Scientist: How does a binder cover greasy side chains that lie right beside positive charges? That is the problem at this largely helical site on a bacterial RelE/ParE family toxin, from a type II toxin-antitoxin system.

The target is: MADRRPNYKVLPLPIVQKWATKKLSTAQLREGIKLVRQLRFYPAVPDLKIERCGDGLKIDIEHSSIGQQGWLRAVFCVDEKSKTIYVVHLFWKKTNAILVADRVLADQRISALKHALTRGQKPWR

The starting minibinder is: MSDEEFEDIIEIAAEFFGDPESTRFLRELKKMKSRKEAEEIIEEYERQDLSPGLKILIEVLKEFLKE

Co-folded model of the target and the binder:
């Protein structure tokens, strides 16, 4: 189907990639990949609850098969020039409220990312 | 699951599993023309002593193939 082409590439920052593969179970990684498959069609993703989070956007990864560690939250930002969604922070969600430390870290990474993209550099490695 | 869906999963996995061994494995997997060929490659790799990252990747892919 010609209309099934994704709008965006989704890339985790290297530090997020390392955290995910080190900390997440197979089941959690599988659910993350399923979510990324949907997120590639942003903004036409009515089944995903995407909300503003500081300078970026956040989404919660449902944990129906993840167990007792709680929920995961991903913070991402969209670069329209490259048609890329960068996942800048991934962390365990204990409550609906975002911790100040997580918001600050995500905003710092978004700022650094935008600076690197303006200079034509690769995102932090 | 369709072959198209599996190809999407492989493409996404390549962005999440950046270690050299996983990257090489996924490159080989992308060359396969069918799901059956992909499953045969996975079985072949499982006979080897695998890095921790590649073990996790293969386990994730096998779970998708059950769907």
């Amino acid at each position: 189907m010609a209309d099934r082409r994704p709008n965006y590439k989704v890339l985790p920052l290297p530090i997020v990639q390392k955290w995910a593969t080190k900390k997440l179970s197979t089941a959690q990684l599988r659910e993350g990949i399923k979510l990324v498959r949907q997120l590639r069609f942003y903004p036409a993703v009515p089944d995903l609850k995407i909300e503003r989070c500081g300078d970026g956007l956040k989404i919660d990864i449902e944990h129906s098969s993840i167990g007792q560690q709680g929920w995961l939250r991903a913070v991402f930002c969209v670069d329209e020039k490259s048609k890329t969604i960068y996942v800048v922070h991934l962390f365990w969600k204990k409550t609906n409220a975002i911790l100040v430390a997580d918001r600050v870290l995500a905003d710092q990474r978004i700022s650094a990312l935008k600076h690197a993209l303006t200079r034509g550099q690769k995102p932090w490695r | 699951m369709s072959d198209e869906e599996f190809e999407d999963i492989i493409e996404i996995a390549a962005e999440f599993f950046g270690d050299p061994e996983s990257t090489r494995f996924l490159r080989e997997l992308k060359k396969m023309k069918s799901r059956k060929e992909a499953e045969e490659i996975i079985e072949e790799y499982e006979r080897q002593d695998l890095s921790p990252g590649l073990k996790i990747l293969i386990e994730v892919l096998k779970e998708f193939l059950k769907e």

Colleague: All structures and outcomes here are computed predictions, untested by experiment. Initially, the binder's Ile12, Phe16, Phe17, Val60 and Phe64 cover a patch including the target's Leu29, Ile33 and Val36, while acidic side chains pair with the target's Arg30, Lys34, Arg37 and Arg40.

Scientist: What happens with alanine in place of Glu46, in the binder's third helix?

Colleague: Predicted affinity is essentially unchanged. Neither residue makes lasting contact with the target, and the starting design stays.

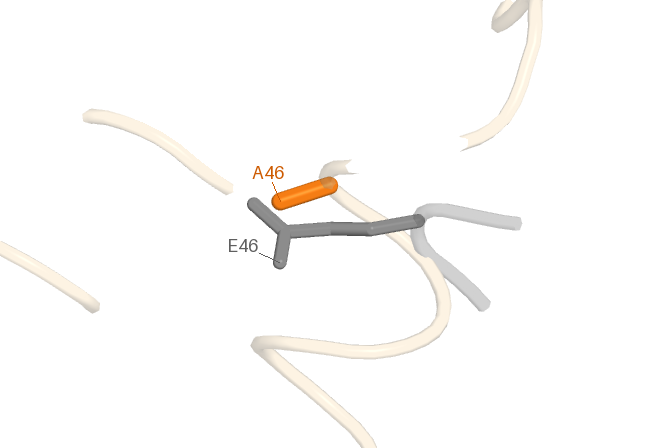
Alanine in place of Glu46, old side chain gray and new orange, with no target residue (blue in other close-ups) near enough to draw. Throughout, dashed lines are the polar contacts of just the one model drawn; a bond that most other predictions lack is treated as absent in the text.

Scientist: And alanine in place of Ile12, with methionine in place of Phe64?

Colleague: That variant scores below the start. In the first helix, Ile12 lies against the target's Ile33, Val36, Arg37 and Arg40, whereas alanine reaches only Val36 and Arg37. In the fourth, methionine loses phenylalanine's contact with the target's Lys34. Either loss of packing could be responsible.

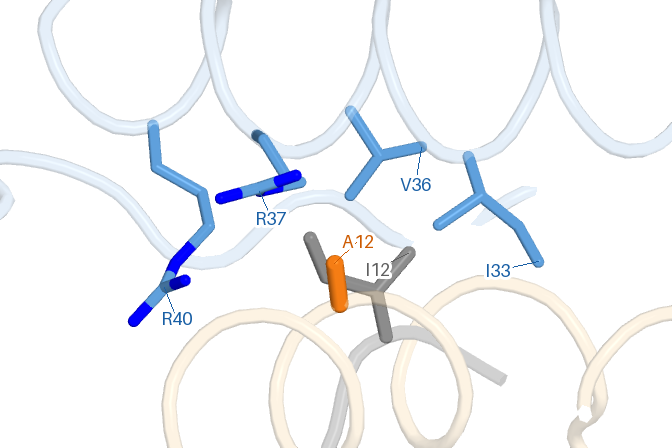
Alanine in place of Ile12, beside the target's Ile33, Val36, Arg37 and Arg40.

Scientist: What about isoleucine in place of Glu15, in the first helix?

Colleague: The predicted effect is neutral, so it isn't kept. Packing shifts from the target's Leu11 to Pro12, while the backbone hydrogen bond to its Gln17 survives.

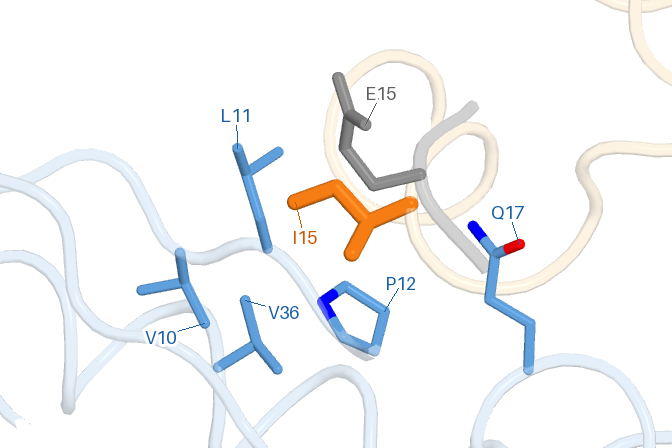
Isoleucine in place of Glu15, near the target's Leu11, Pro12 and Gln17.

Scientist: Arginine in place of Glu63, in the fourth helix?

Colleague: That is expected to reduce affinity sharply. Glu63 forms a salt bridge with the target's Arg30, and the variant has no reliable placement. Repulsion between the arginines is a plausible cause.

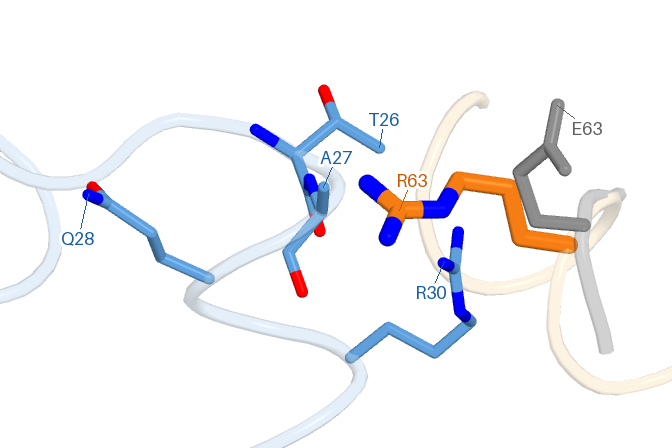
Arginine in place of Glu63, overlaid on the earlier pose near the target's Thr26 and Arg30.

Scientist: Lysine in place of Ile56, on the same helix?

Colleague: It is predicted to stabilize the complex and becomes the best design so far. Isoleucine only grazes the target's Thr21 and Leu29. Lysine rests against Leu29 and hydrogen-bonds to the target's backbone at Thr21 and Leu24. Its long chain apparently supplies packing while delivering an amino group to carbonyl oxygens.

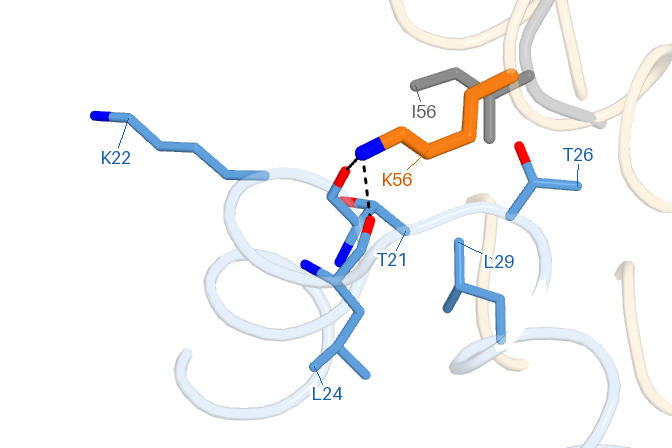
Lysine in place of Ile56, with the target's Thr21, Leu24 and Leu29.

Scientist: Building on that, asparagine in place of Lys56 and tryptophan in place of Glu67?

Colleague: The predicted effect is strongly negative, and the binding arrangement becomes uncertain. Asparagine is probably too short for lysine's hydrogen bonds, and tryptophan cannot replace the terminal glutamate's salt bridge to the target's Arg30. Lys56 and Glu67 stay.

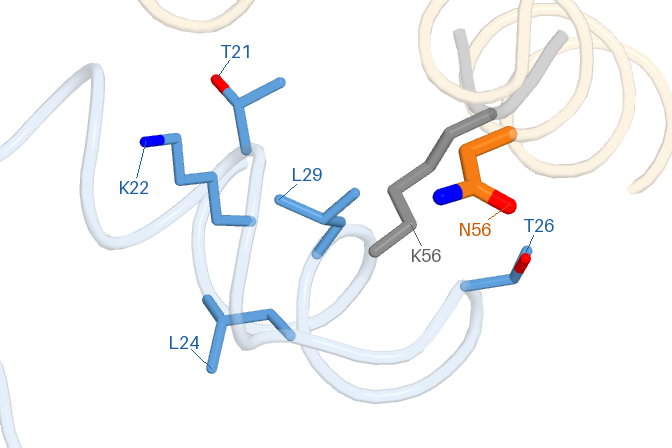
Asparagine in place of Lys56, with the target's Thr21, Leu24 and Leu29.

Scientist: Back in the first helix, aspartate in place of Glu11?

Colleague: It scores level with the best design so far and isn't adopted. The shorter acid loses the salt bridge to the target's Arg40, suggesting that this pairing is dispensable.

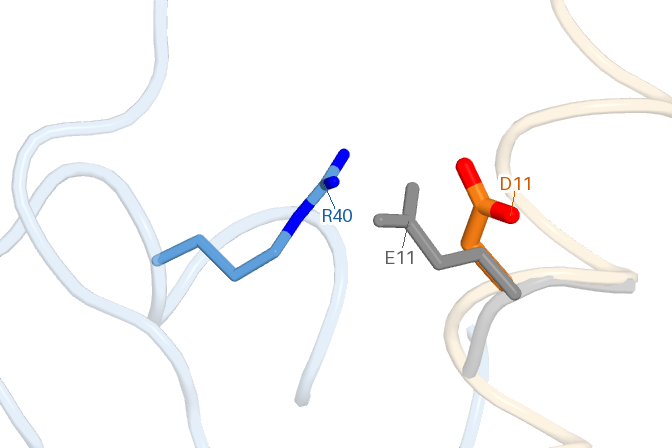
Aspartate in place of Glu11, near the target's Arg40.

Scientist: What does serine in place of Glu63 do?

Colleague: Expected affinity holds steady, and glutamate stays. In the Lys56 design, Glu63 only brushes the target's Thr26 and Arg30, while serine hydrogen-bonds to Arg30. Negative charge seems optional here, so arginine's penalty more likely reflects its own charge or bulk.

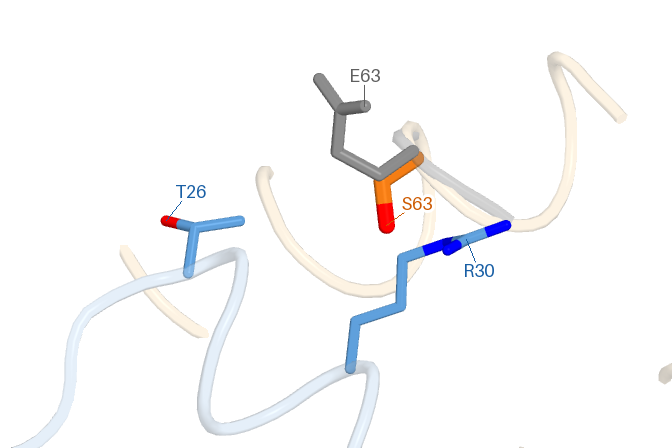
Serine in place of Glu63, beside the target's Thr26 and Arg30.

Scientist: Suppose tyrosine goes in place of both Phe16 and Glu67?

Colleague: Together they are predicted to destabilize the complex greatly. In the first helix, Tyr16 keeps phenylalanine's contacts with the target's Pro12 and Val36, but may bury a hydroxyl unfavorably. Tyr67 loses the bridge to the target's Arg30, although the binder's Glu63 picks one up. The contacts don't settle the cause.

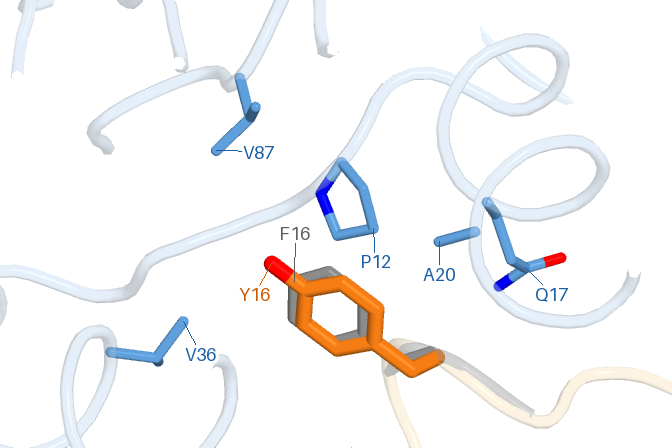
Tyrosine in place of Phe16, among the target's Pro12, Gln17, Ala20 and Val36.

Scientist: And tyrosine in place of Ile12, alone?

Colleague: This variant scores far below the best design so far. Tyrosine keeps contact with the target's Arg37 and Arg40, even hydrogen-bonding to Arg40, but gives up its Ile33 and Val36. The new polar bond apparently cannot compensate for the lost hydrophobic fit.

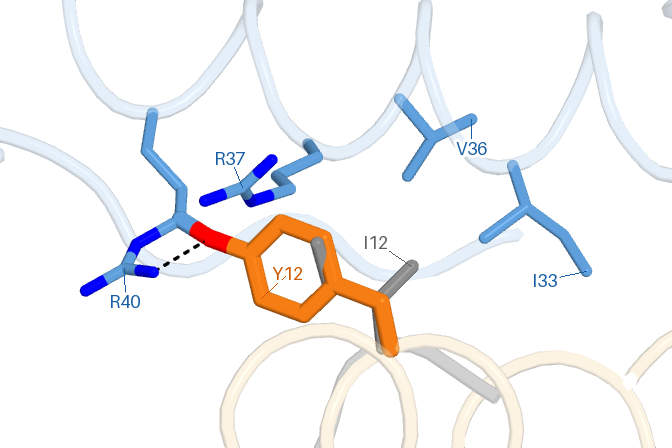
Tyrosine in place of Ile12, beside the target's Ile33, Val36, Arg37 and Arg40.

Scientist: How about aspartate in place of Glu11 with alanine in place of Ile12?

Colleague: The pair is expected to reduce affinity. Asp11 scarcely reaches the target's Arg40, and Ala12 loses the target's Ile33 and Arg40. Since the aspartate mutation alone is neutral, alanine is the likelier cause.

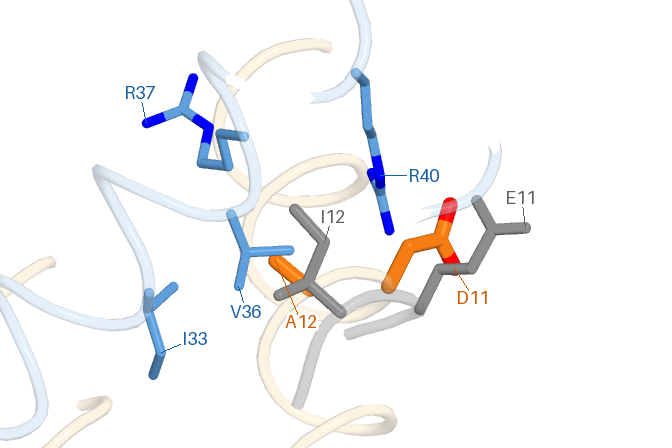
Alanine in place of Ile12 and aspartate in place of Glu11, with the target's Ile33, Val36, Arg37 and Arg40.

Scientist: Leucine in place of Glu15, plus glutamine in place of Val60?

Colleague: The predicted effect is large and negative. Leucine trades the target's Leu11 for Pro12, as isoleucine does without penalty. Suspicion therefore falls on the fourth helix, where Val60 covers the target's Thr26 and Leu29. Glutamine hydrogen-bonds to Thr26's backbone and touches Leu29 and Arg30, but its polar amide may suit that spot poorly. Neither mutation is isolated, though.

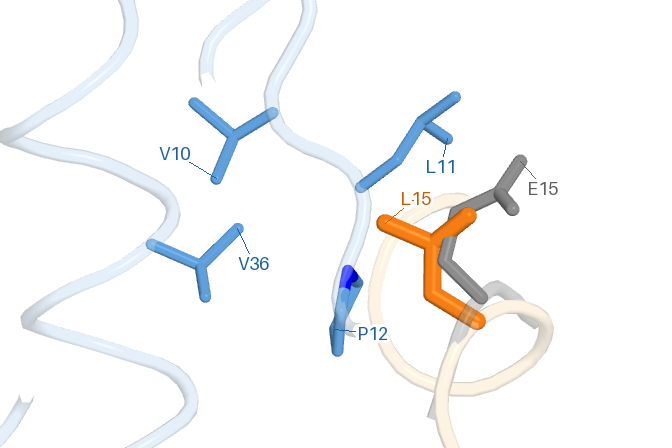
Leucine in place of Glu15, near the target's Val10, Leu11, Pro12 and Val36.

Scientist: Methionine in place of Phe6, with alanine in place of Ile12?

Colleague: That scores below the best design so far. Position 6, in the first helix, has no persistent target contact either way, while Ala12 retains only the target's Arg37. Every variant containing Ala12 falls behind, which points to lost packing there.

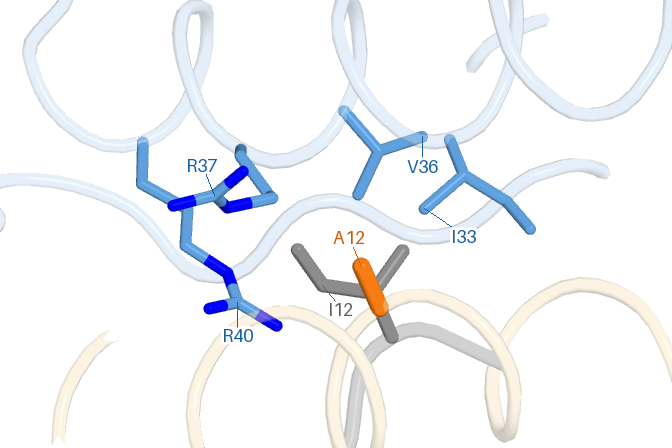
Alanine in place of Ile12, facing the target's Ile33, Val36, Arg37 and Arg40.

Scientist: What of aspartate in place of Ile9 and serine in place of Val60?

Colleague: They are predicted to destabilize the complex severely, leaving no dependable pose. Ile9, in the first helix, normally meets the target's Ile33, and Val60 its Thr26 and Leu29. Making both polar probably strips away hydrophobic cover, though their shares are unknown.

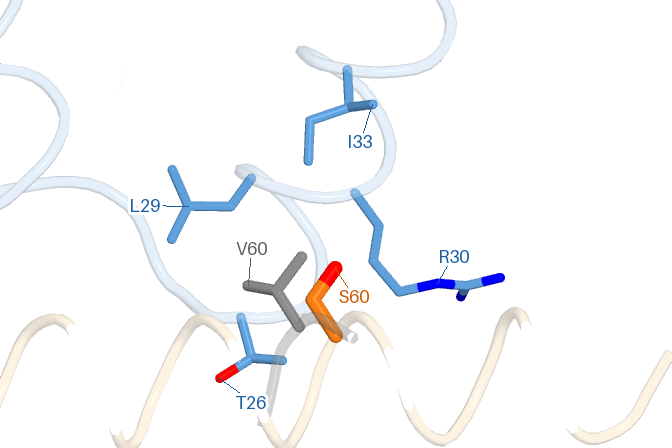
Serine in place of Val60, with the target's Thr26, Leu29, Arg30 and Ile33.

Scientist: Tyrosine in place of the loop residue Phe17, and threonine in place of Glu63?

Colleague: The predicted effect is negative. Tyr17 keeps the target's Thr21 but loses its Leu29, while Thr63 gains packing and hydrogen bonds with the target's Arg30. Serine's tolerance at position 63 makes tyrosine the likelier cause, without proving it.

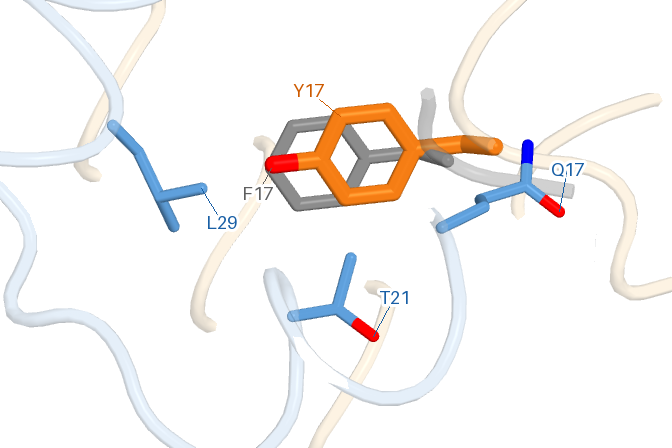
Tyrosine in place of Phe17, near the target's Gln17, Thr21 and Leu29.

Scientist: Asparagine in place of Phe16, together with tyrosine in place of Lys56?

Colleague: These are expected to reduce affinity greatly, and the binder cannot be placed with confidence. Presumably asparagine cannot cover the target's Pro12 and Val36 as the ring does, and tyrosine cannot reproduce lysine's bonds to the target's backbone. Either could dominate.

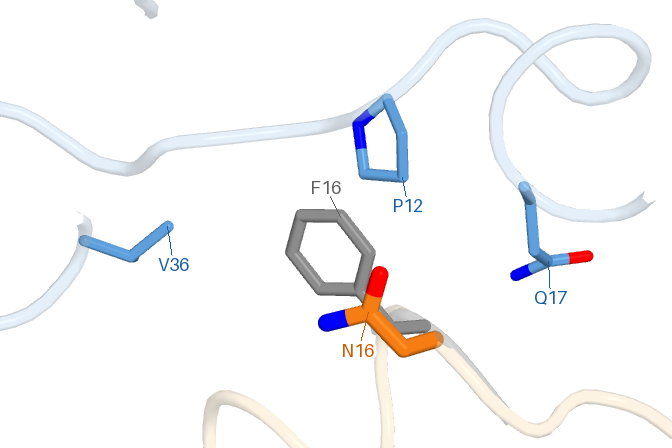
Asparagine in place of Phe16, overlaid on the earlier pose beside the target's Pro12, Gln17 and Val36.

Scientist: Aspartate in place of Glu5, early in the first helix?

Colleague: Predicted stability is about the same, so Glu5 stays. Aspartate still lies against the target's Arg37 and adds a salt bridge to it. Meanwhile, the target's Arg30 switches binder partners from Glu67 to Glu63.

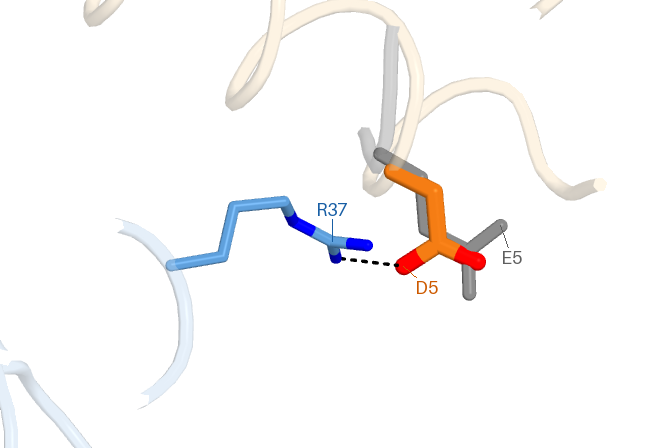
Aspartate in place of Glu5, beside the target's Arg37.

Scientist: And valine in place of Ile9, with serine in place of Gly18?

Colleague: This pair is expected to enhance affinity, and both are kept. Val9 only skims the target's Ile33, where isoleucine packs, and loop position 18 grazes the target's Gln17 as before. Elsewhere, the binder's Asp8, Glu15 and Phe16 gain packing against the target's Arg37, Pro12 and Ala20, respectively, while Lys56 loses the target's Leu29. The first helix may settle differently, but the local contacts don't explain the gain or assign it to either mutation.

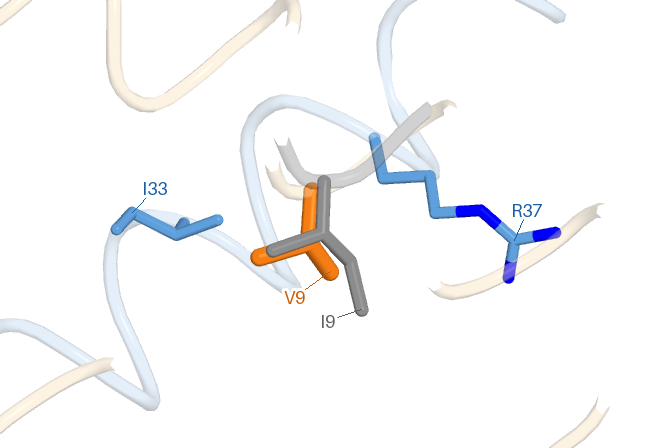
Valine in place of Ile9, near the target's Ile33 and Arg37.

Scientist: Which design is best overall?

Colleague: The one carrying Val9, Ser18 and Lys56, which scores far above the start and has a confidently predicted interface: MSDEEFEDVIEIAAEFFSDPESTRFLRELKKMKSRKEAEEIIEEYERQDLSPGLKKLIEVLKEFLKE

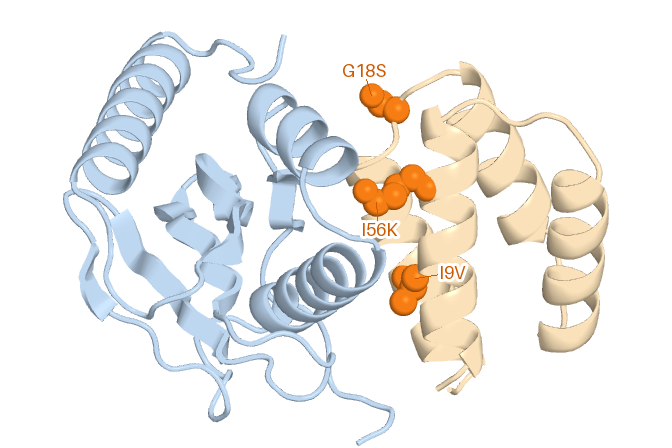
The final complex, target pale blue and binder pale orange, with side chains that differ from the start as orange spheres.

Scientist: So what does this target want from a binder?

Colleague: The predictions favor a hydrophobic center, with branched Ile12 and Val60 and aromatic Phe16, Phe17 and Phe64 covering the surface around the target's Leu29, Ile33 and Val36. The evidence is clearest for Ile12, since the others change only in pairs. They also favor lysine at binder position 56, reaching the target's backbone at Thr21 and Leu24.

An acidic rim faces the target's Arg30, Lys34, Arg37 and Arg40, though some individual salt bridges appear expendable. The predictions argue against arginine at binder position 63, alanine or tyrosine at 12, and combinations that make the central side chains more polar, even when they add hydrogen bonds.